User: The target is an RNA-binding S4 domain-containing protein from Sphingomonas: MADSMRLDKFLWFARIVKTRSFAQAMAEQGHLRIDGRPIDRAAAPVRIGNILTFATHRGEVRTIRIEALPVRRGPPTEASACFQDLTPGN
The starting binder is an antibody Fv: VH: EVQLVESGGGLVQPGGSLRLSCAASGFTFSDYSMHWVRQAPGKGLEWVARISPSKGTTRYADSVKGRFTISADTSKNTAYLQMNSLRAEDTAVYYCARTLSKGRVRGDFFAYWGQGTLVTVSS VL: DIQMTQSPSSLSASVGDRVTITCRASQDIEIRMVNFLAWYQQKPGKAPKLLIYWGWILQSGVPSRFSGSGSGTDFTLTISSLQPEDFATYYCQQFLSESLTFGQGTKVEIK

Structure prediction before any mutation:
């Protein structure tokens, strides 16, 4: 079992984004941080326990903790189990 | 294109009343919180009030509670600020402002602003 | 209320200078790595213009020479190479509380 995976693959496999190209763009635009550190590379490694903070294209913030590293873009229930939503809010 | 147009400003005596309007266009009005932010001449920005049109909830700055009422008419895409018991310190340019995003996370920062309308409270 | 204090109140700078403006909140406005802070630019006679939101995210159409940093209570707006159109007043704003507050403003003037 691998200890890490690419950020862009994680975003796509966990259904955070609809396409891998969009995952790559989000990572490269500087709108995402891993454990509070700015990231500008789609290939940046992510691990279980990492906290991802990012903005959607509509300007909404999300914060998630990685719970599992998916090996494929599976059905939504499999994808949602890969992270816990920690986004502050109402 | 998002547009916000304030109107209703003018000269009023202390103790008087005035109603400001903010006509909105270019977006689904009920989806976003609307705010009033004012700026006294030569001074900084001061938040005044918020309304969430879909929920009907309102919030006010302490300096205006009990005197000002924010409301909205979704059929007219218009927010209002009813200002009663006006004081000299209420003299300001009043802006209406809309948040950038809609959704679950409260993001009360303002991507869209009107041109402002001047309210002068003076004897 | 959360008080927002900007520093400096004004500064003079030349075109091409790196400019930093700080904003301090009277209490923590960061929750789980989310910063409830925005920055605005305002020119005389105009409405404010959003520059940065969530502490570090650049608004669409804002030049990349603008950036936001900081966490917790201490935040910084940086202009990496000041341009003639950047002479303006800058405001920070917290939105963690439902009672929104702005900093007092920082005026950036030509030296």
């Amino acid at each position: 079992m691998a200890d890490s995976m690419r950020l862009d693959k994680f975003l796509w496999f966990a259904r955070i984004v609809k396409t891998r190209s969009f995952a790559q763009a989000m990572a490269e635009q500087g709108h995402l941080r891993i454990d509070g550190r700015p990231i500008d590379r789609a290939a940046a490694p992510v691990r279980i326990g990492n906290i991802l903070t990012f903005a959607t294209h509509r300007g909404e913030v999300r914060t998630i903790r990685i719970e599992a590293l998916p090996v494929r873009r599976g059905p939504p229930t499999e994808a949602s189990a890969c992270f816990q939503d920690l986004t502050p809010g109402n | 294109e998002v547009q916000l147009v304030e109107s209703g400003g003018g000269l009023v005596q202390p103790g008087g009343s005035l109603r400001l309007s903010c006509a909105a266009s270019g977006f689904t009005f009920s989806d976003y919180s609307m705010h009033w932010v004012r700026q006294a001449p030569g001074k900084g920005l001061e938040w005044v009030a918020r309304i969430s049109p879909s929920k009907g909830t309102t919030r006010y700055a302490d300096s205006v509670k009990g005197r000002f009422t924010i409301s909205a008419d979704t059929s007219k895409n218009t927010a209002y600020l009813q200002m009663n018991s006006l004081r000299a310190e209420d003299t300001a340019v009043y802006y209406c402002a809309r948040t950038l995003s809609k959704g679950r996370v409260r993001g009360d920062f303002f991507a869209y602003w009107g041109q402002g309308t001047l309210v002068t409270v003076s004897s | 209320d959360i008080q927002m204090t900007q520093s400096p109140s004004s500064l003079s700078a030349s075109v091409g200078d790196r400019v930093t403006i700080t904003c301090r909140a009277s209490q923590d406005i960061e929750i789980r790595m989310v910063n409830f802070l925005a920055w605005y630019q305002q020119k005389p006679g105009k409405a404010p213009k959003l520059l940065i939101y969530w502490g570090w995210i650049l608004q669409s159409g804002v030049p990349s020479r603008f950036s936001g940093s900081g966490s917790g209570t201490d935040f910084t707006l940086t202009i990496s190479s000041l341009q003639p159109e950047d002479f303006a007043t800058y405001y920070c704003q917290q939105f963690l509380s439902e009672s929104l507050t702005f900093g007092q403003g920082t005026k950036v003037e030509i030296k």
How does it sit on the target?

Advisor: All structures here, and all verdicts on whether binding rises, falls or holds, are computed rather than measured. H: and L: mark the binder's heavy and light chains, each numbered sequentially; residues without a prefix are the target's.

The light chain makes most of the contacts. In CDR-L1, L:I31, L:V34 and L:F36 gather around P88, L:R32 hydrogen-bonds to the L86 backbone, and L:M33 lies against D35 and I51. In CDR-L2, L:W54 hydrogen-bonds to the G59 backbone, L:W56 covers H31, L32, R33 and T53, and L:I57 meets H31 and A55. Framework residue L:Y53 joins H:L100 and H:S101 of CDR-H3 at G59, while H:V105, L:V34 and L:W54 rest on V61.

User: Do H:G103N and L:I57M together make it bind better?

Advisor: No, predicted binding is far worse. Originally H:G103 grazes E60 and L:I57 sits against H31 and A55. The variant has no reliable pose, so neither mutation can be singled out.

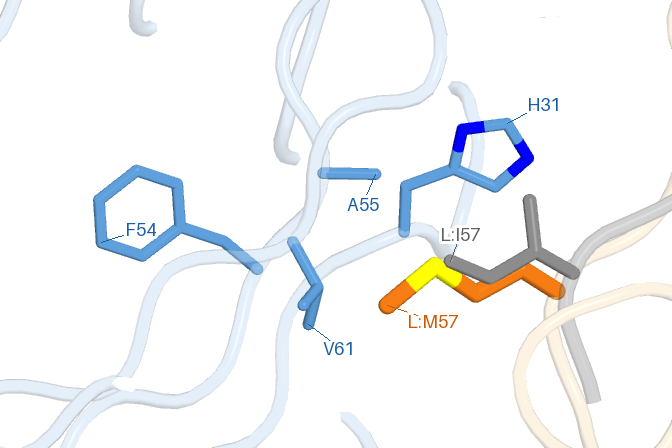
L:I57M is shown near target H31, F54, A55 and V61, with the old side chain gray, the new one orange and target residues blue. Each close-up shows one of several predicted models, with close polar atoms joined by dashes; the text counts only contacts that most of the models share.

User: Tell me whether L:I31H with L:M33S improves affinity.

Advisor: No, predicted affinity drops sharply. No dependable pose emerges. Both mutations put polar side chains where greasy ones meet the target, at P88 and at D35 and I51, which may cost nonpolar contact.

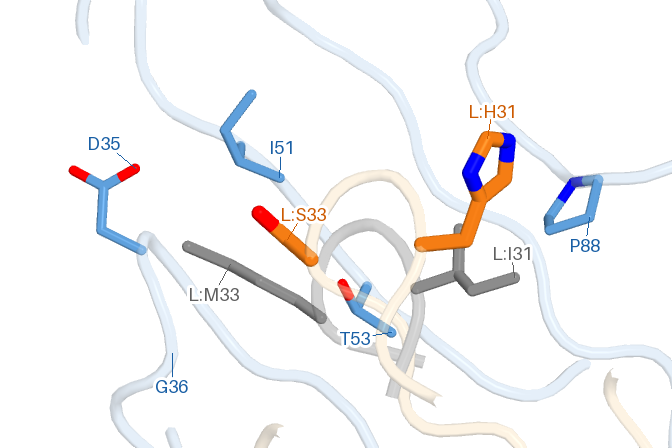
L:M33S and L:I31H are shown with target D35, I51 and P88.

User: Predict the consequence of H:R106K for target engagement.

Advisor: Probably weaker engagement. This CDR-H3 arginine only brushes N90, and lysine keeps its charge, yet the variant cannot be placed with confidence. The contacts don't explain the loss.

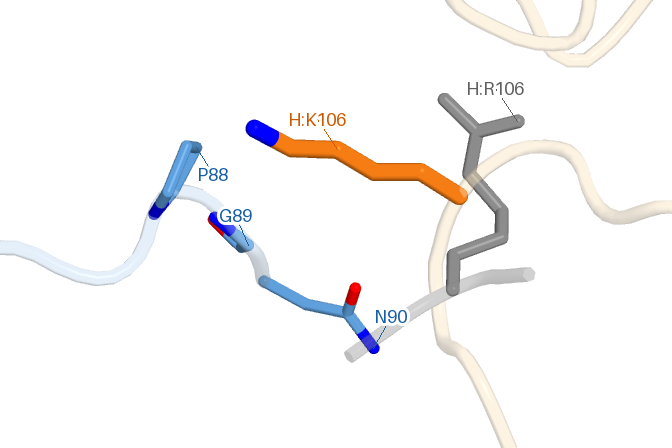
H:R106K, laid onto the earlier design's pose, is shown near target P88, G89 and N90.

User: Is binding gained or reduced with L:R32I and L:W56E?

Advisor: Greatly reduced, in the prediction. Isoleucine cannot reproduce arginine's side-chain hydrogen bonding near L86, and glutamate lacks the broad ring that covers H31 and R33. Either could matter, but the new pose is too uncertain to read.

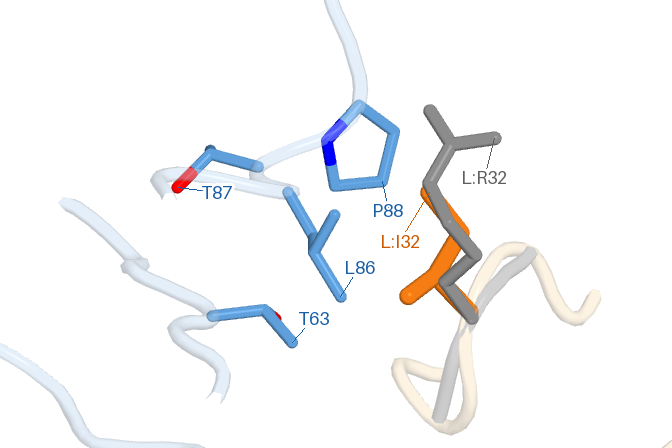
L:R32I, laid onto the earlier design's pose, is shown near target T63, L86 and P88.

User: Does the L:I57L variant outperform the current lead?

Advisor: It is predicted to underperform badly. Leucine is as greasy as the isoleucine against H31 and A55, but branches differently, and no convincing pose results. Hydrophobicity alone seems insufficient here.

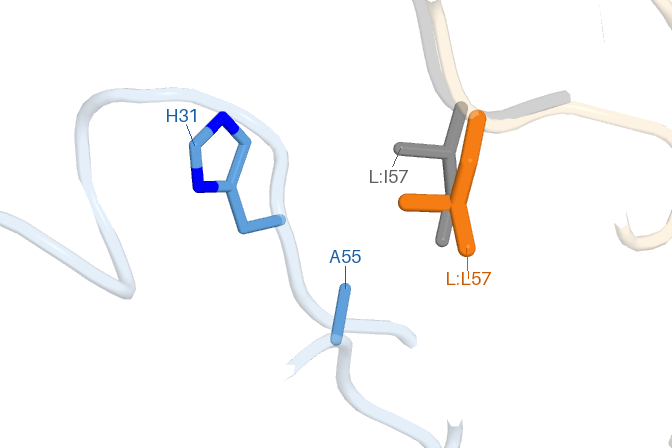
L:I57L is shown with target H31 and A55.

User: Do L:R32F and L:Y53H make it bind better?

Advisor: No, computed binding is much worse. Phenylalanine has no side-chain donor for the L86 backbone, and histidine offers G59 a smaller, more polar ring. With no trustworthy pose, these remain possible causes.

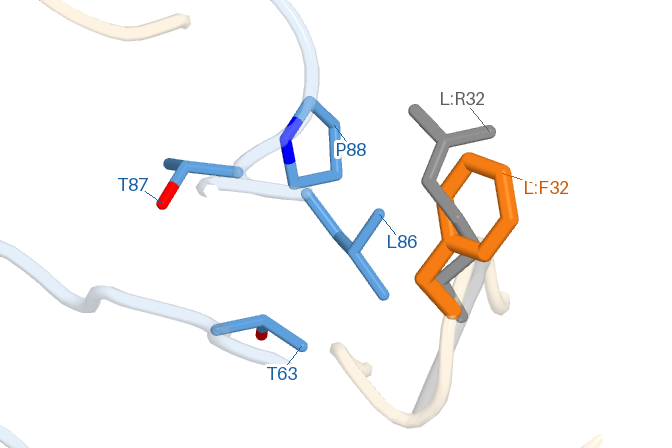
L:R32F is shown near target T63, L86 and P88.

User: Does L:I57F improve affinity?

Advisor: Yes, predicted affinity improves. Phenylalanine keeps isoleucine's contacts with H31 and A55 and also reaches T53 and F54. A flat aromatic ring probably covers this patch better than the aliphatic chains do. This variant becomes the current lead.

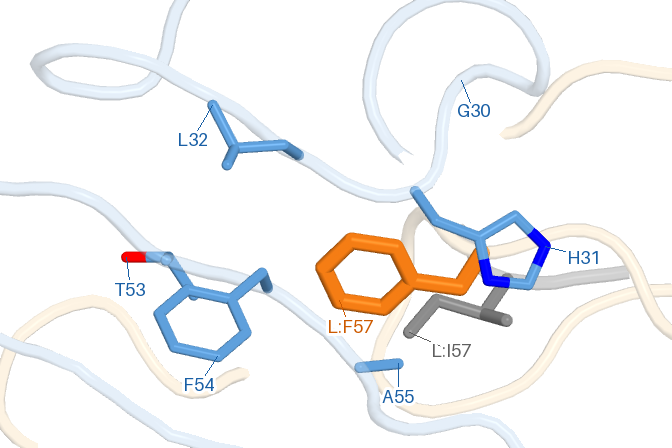
L:I57F is shown with target H31, T53, F54 and A55.

User: What do L:R32N and L:S99T do to engagement?

Advisor: They probably strengthen it. L:N32 keeps the hydrogen bond to the L86 backbone, nestles against that residue, and bonds to T63 through its own backbone. L:V34 also reaches T63, while L:W56 trades T53 for A55. Position L:99, in CDR-L3, has no lasting target contact before or after. A short polar side chain may let CDR-L1 settle closer, though the two mutations aren't separated. Both are carried forward.

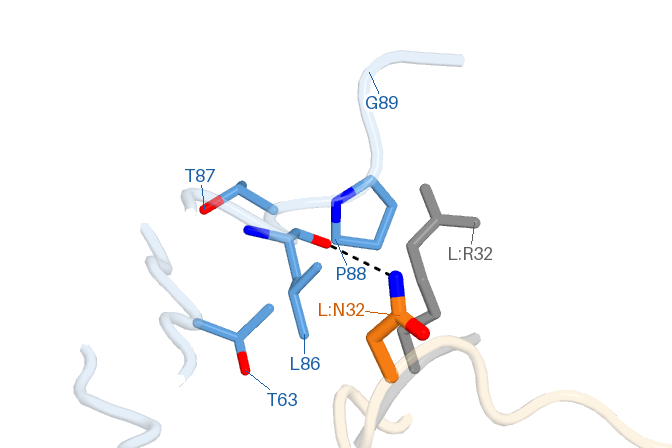
L:R32N is shown with target T63, L86 and P88.

User: Is binding gained or reduced with H:K102L and L:Y53F?

Advisor: Gained, by prediction. L:F53 stays on G59 but loses the hydrogen bond that tyrosine makes to the T56 backbone in the preceding lead, so that bond looks dispensable. Neither lysine nor leucine at H:102 holds a target contact, although nearby H:V105 now meets E60. The contacts don't clearly explain the gain or assign it to either mutation. Both join the current lead.

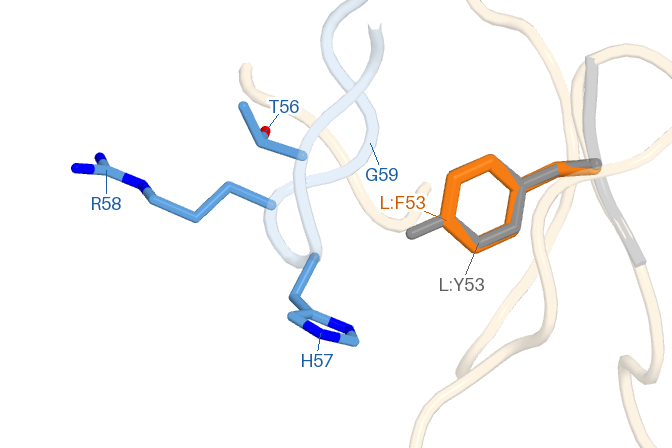
L:Y53F is shown with target T56, H57, R58 and G59.

User: Does L:F57V outperform that lead?

Advisor: No, it is expected to underperform. In the lead, the ring spans H31, A55, T56 and H57; valine reaches only A55. L:W56 picks up L32, but L:S60 loses its hydrogen bond to H57. Valine appears too small to bridge the patch.

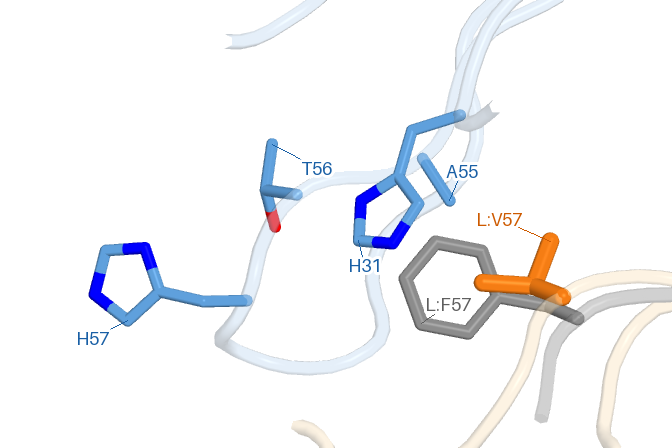
L:F57V is shown with target H31, A55, T56 and H57.

User: Does L:W56Q make it bind better?

Advisor: No, modelled binding is far worse. Tryptophan lies against H31 and R33. Glutamine hydrogen-bonds to R33 but leaves H31, while L:F57 slips off T56 and H57 and the L:S60 bond disappears. One new polar contact apparently cannot replace the large ring.

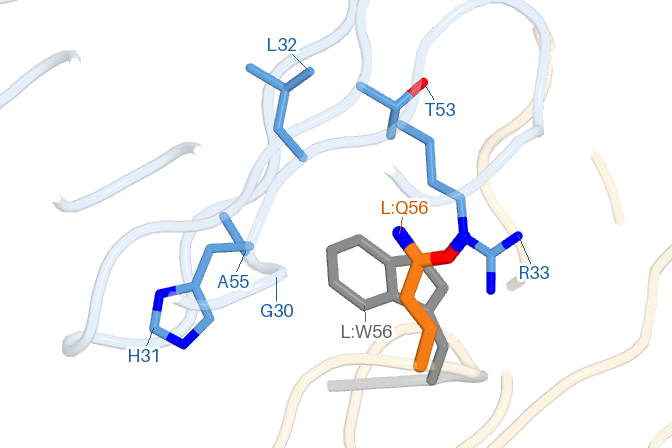
L:W56Q is shown with target H31, R33 and T53.

User: Tell me whether H:L100W with L:S60N improves affinity.

Advisor: No, computed affinity falls steeply. Tryptophan touches R58 and G59 just as leucine does, but asparagine gives up serine's bond to H57 and merely skims H31. H:F109 also leaves G59, L:W56 leaves H31, and L:F57 trades T56 for F54. Extra bulk at either site might disturb the fit.

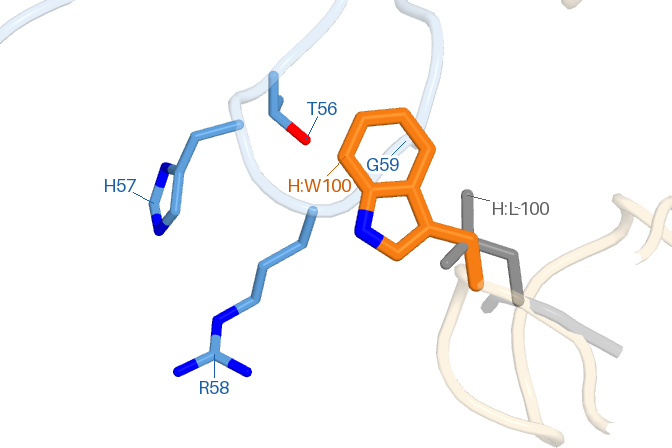
H:L100W is shown with target H57, R58 and G59.

User: Predict the consequence of H:R106H with L:W56E.

Advisor: Probably much weaker engagement. L:E56 forms a salt bridge with R33 but loses H31, and H:H106 drops arginine's faint contact with P88 and G89. L:N32 and L:V34 both let go of T63. The blame may be shared, but charge pairing with R33 does not rescue this variant.

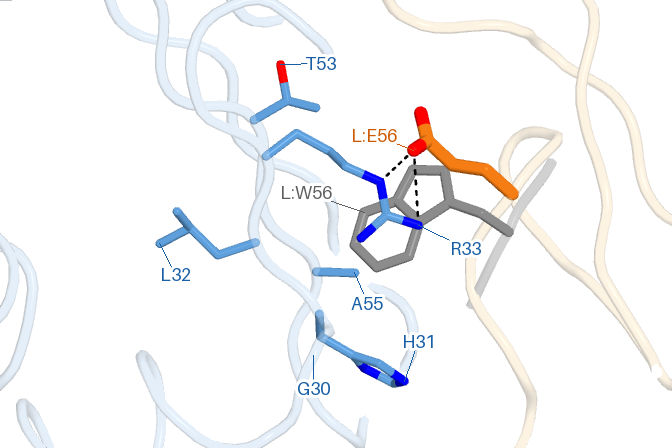
L:W56E is shown with target H31, R33 and T53.

User: Is binding gained or reduced with H:L100F?

Advisor: The prediction says reduced. Phenylalanine adds H57 to leucine's contacts with R58 and G59. Meanwhile H:V105 moves from E60 to V61, and H:R104 pairs with D85 but approaches the like-charged R62. The ring may push CDR-H3 into a less favorable arrangement despite touching more residues.

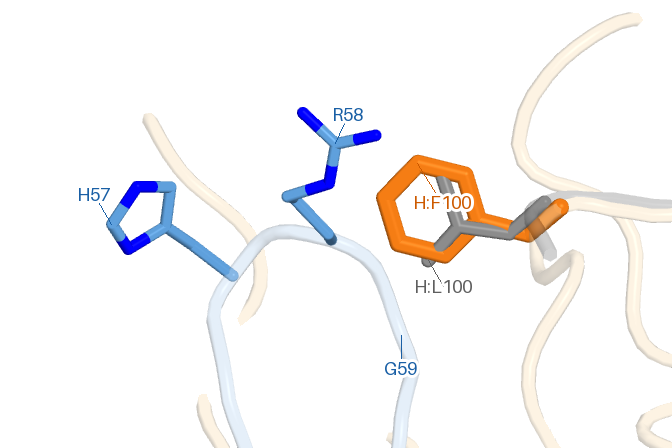
H:L100F is shown with target H57, R58 and G59.

User: Does L:W56F outperform the current lead?

Advisor: No, it underperforms in the model. The smaller ring keeps R33 but loses H31. L:F57 shifts from T56 and H57 toward T53 and F54, and the L:S60 bond breaks. The loss is milder than with glutamine, suggesting that aromatic character helps but tryptophan's full size is needed.

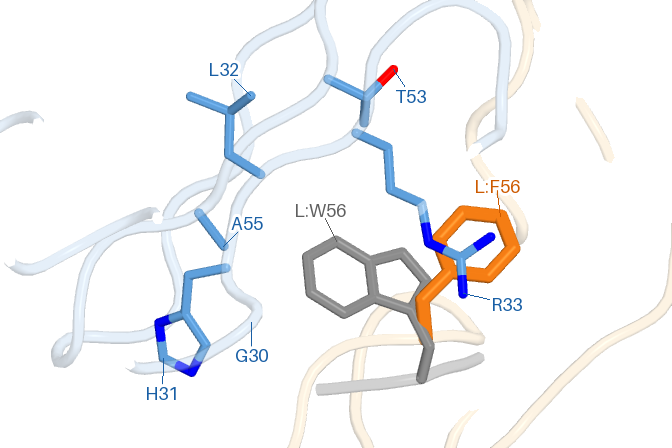
L:W56F is shown with target H31, R33 and T53.

User: Do L:F36E and L:L58I make it bind better?

Advisor: No, binding is predicted to be much worse. Glutamate scarcely reaches P88, where phenylalanine rests, and L:I58 loses leucine's light touch on H57. H:R106 moves onto P88, but CDR-L1 loses T63. Proline rings pair well with aromatics, so L:F36E is a plausible cause, though it isn't isolated.

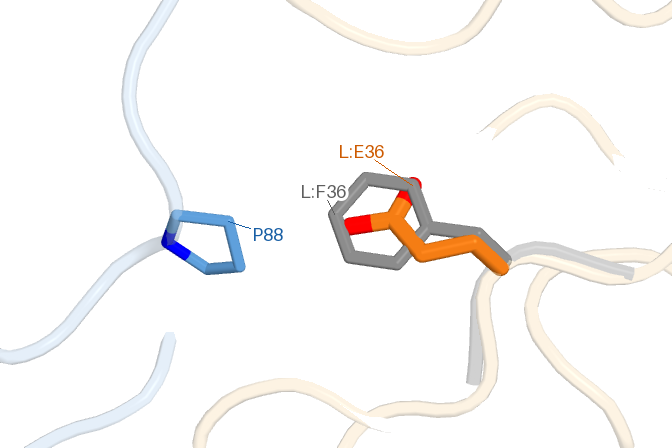
L:F36E is shown with target P88.

User: Does L:M33L with L:F57I improve affinity?

Advisor: No, expected affinity drops heavily. L:L33 preserves methionine's contacts with D35 and I51. L:I57 keeps H31 and A55 but loses T56 and H57, and the L:S60 bond goes too. That fits the preference for phenylalanine at L:57, although L:M33L may contribute.

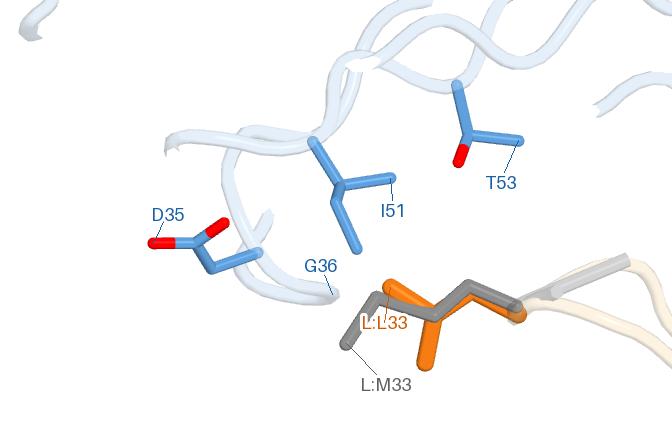
L:M33L is shown with target D35, I51 and T53.

User: What do H:S101R and L:F53S do to engagement?

Advisor: They probably weaken it. Both old side chains touch G59, and neither replacement holds onto the target. The pose shifts: H:F109 leaves G59, H:L100 trades R58 for E60, and H:R104 gains a salt bridge with D85. Glycine exposes its backbone to close packing, and a long arginine and a small serine may dismantle that enclosure.

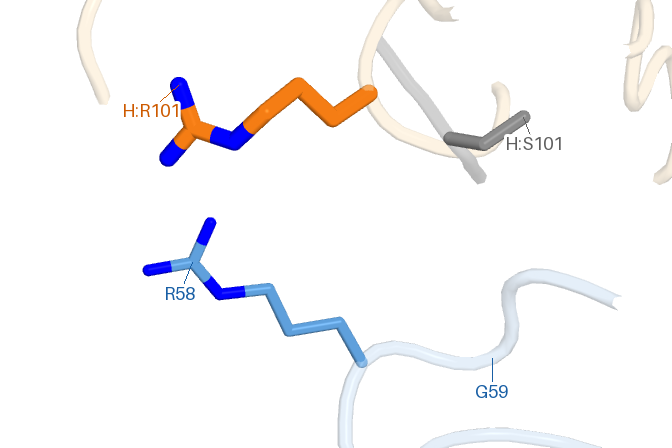
H:S101R is shown with target R58 and G59.

User: Which design is best overall?

Advisor: It is the lead carrying H:K102L, L:R32N, L:Y53F, L:I57F and L:S99T. It is predicted to bind far better than the start, with a confidently modelled interface.
Its sequence is: VH: EVQLVESGGGLVQPGGSLRLSCAASGFTFSDYSMHWVRQAPGKGLEWVARISPSKGTTRYADSVKGRFTISADTSKNTAYLQMNSLRAEDTAVYYCARTLSLGRVRGDFFAYWGQGTLVTVSS VL: DIQMTQSPSSLSASVGDRVTITCRASQDIEINMVNFLAWYQQKPGKAPKLLIFWGWFLQSGVPSRFSGSGSGTDFTLTISSLQPEDFATYYCQQFLSETLTFGQGTKVEIK

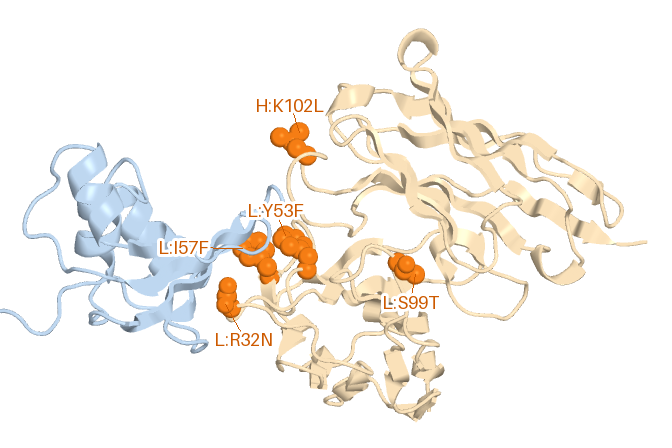
The whole final complex is shown with the target pale blue, the binder pale orange and side chains that differ from the start as orange spheres.

User: What does this target want from a binder?

Advisor: The predictions favor two aromatic side chains in CDR-L2: tryptophan at L:56 across H31 and R33, and phenylalanine at L:57 across H31 and A55 through H57. These have the clearest support from single mutations. Beside them, a small serine at L:60 hydrogen-bonds to H57.

Around G59, they favor a close enclosure of H:L100, H:S101, H:F109 and L:F53, with L:W54 bonding to the target backbone and H:V105 against E60. In CDR-L1, the favored arrangement has a short polar asparagine at L:32 near T63 and L86, nonpolar L:I31, L:V34 and L:F36 around P88, and L:M33 on D35 and I51. Much of this rests on paired mutations or contacts alone, and any part played by H:L102 or L:T99 is unresolved.

The predictions argue against aliphatic side chains at L:57, smaller or polar ones at L:56, aromatic bulk at H:100 and replacing H:R106. More tentatively, they argue against polar groups at P88. A new hydrogen bond or salt bridge is not expected to compensate for losing the close packing.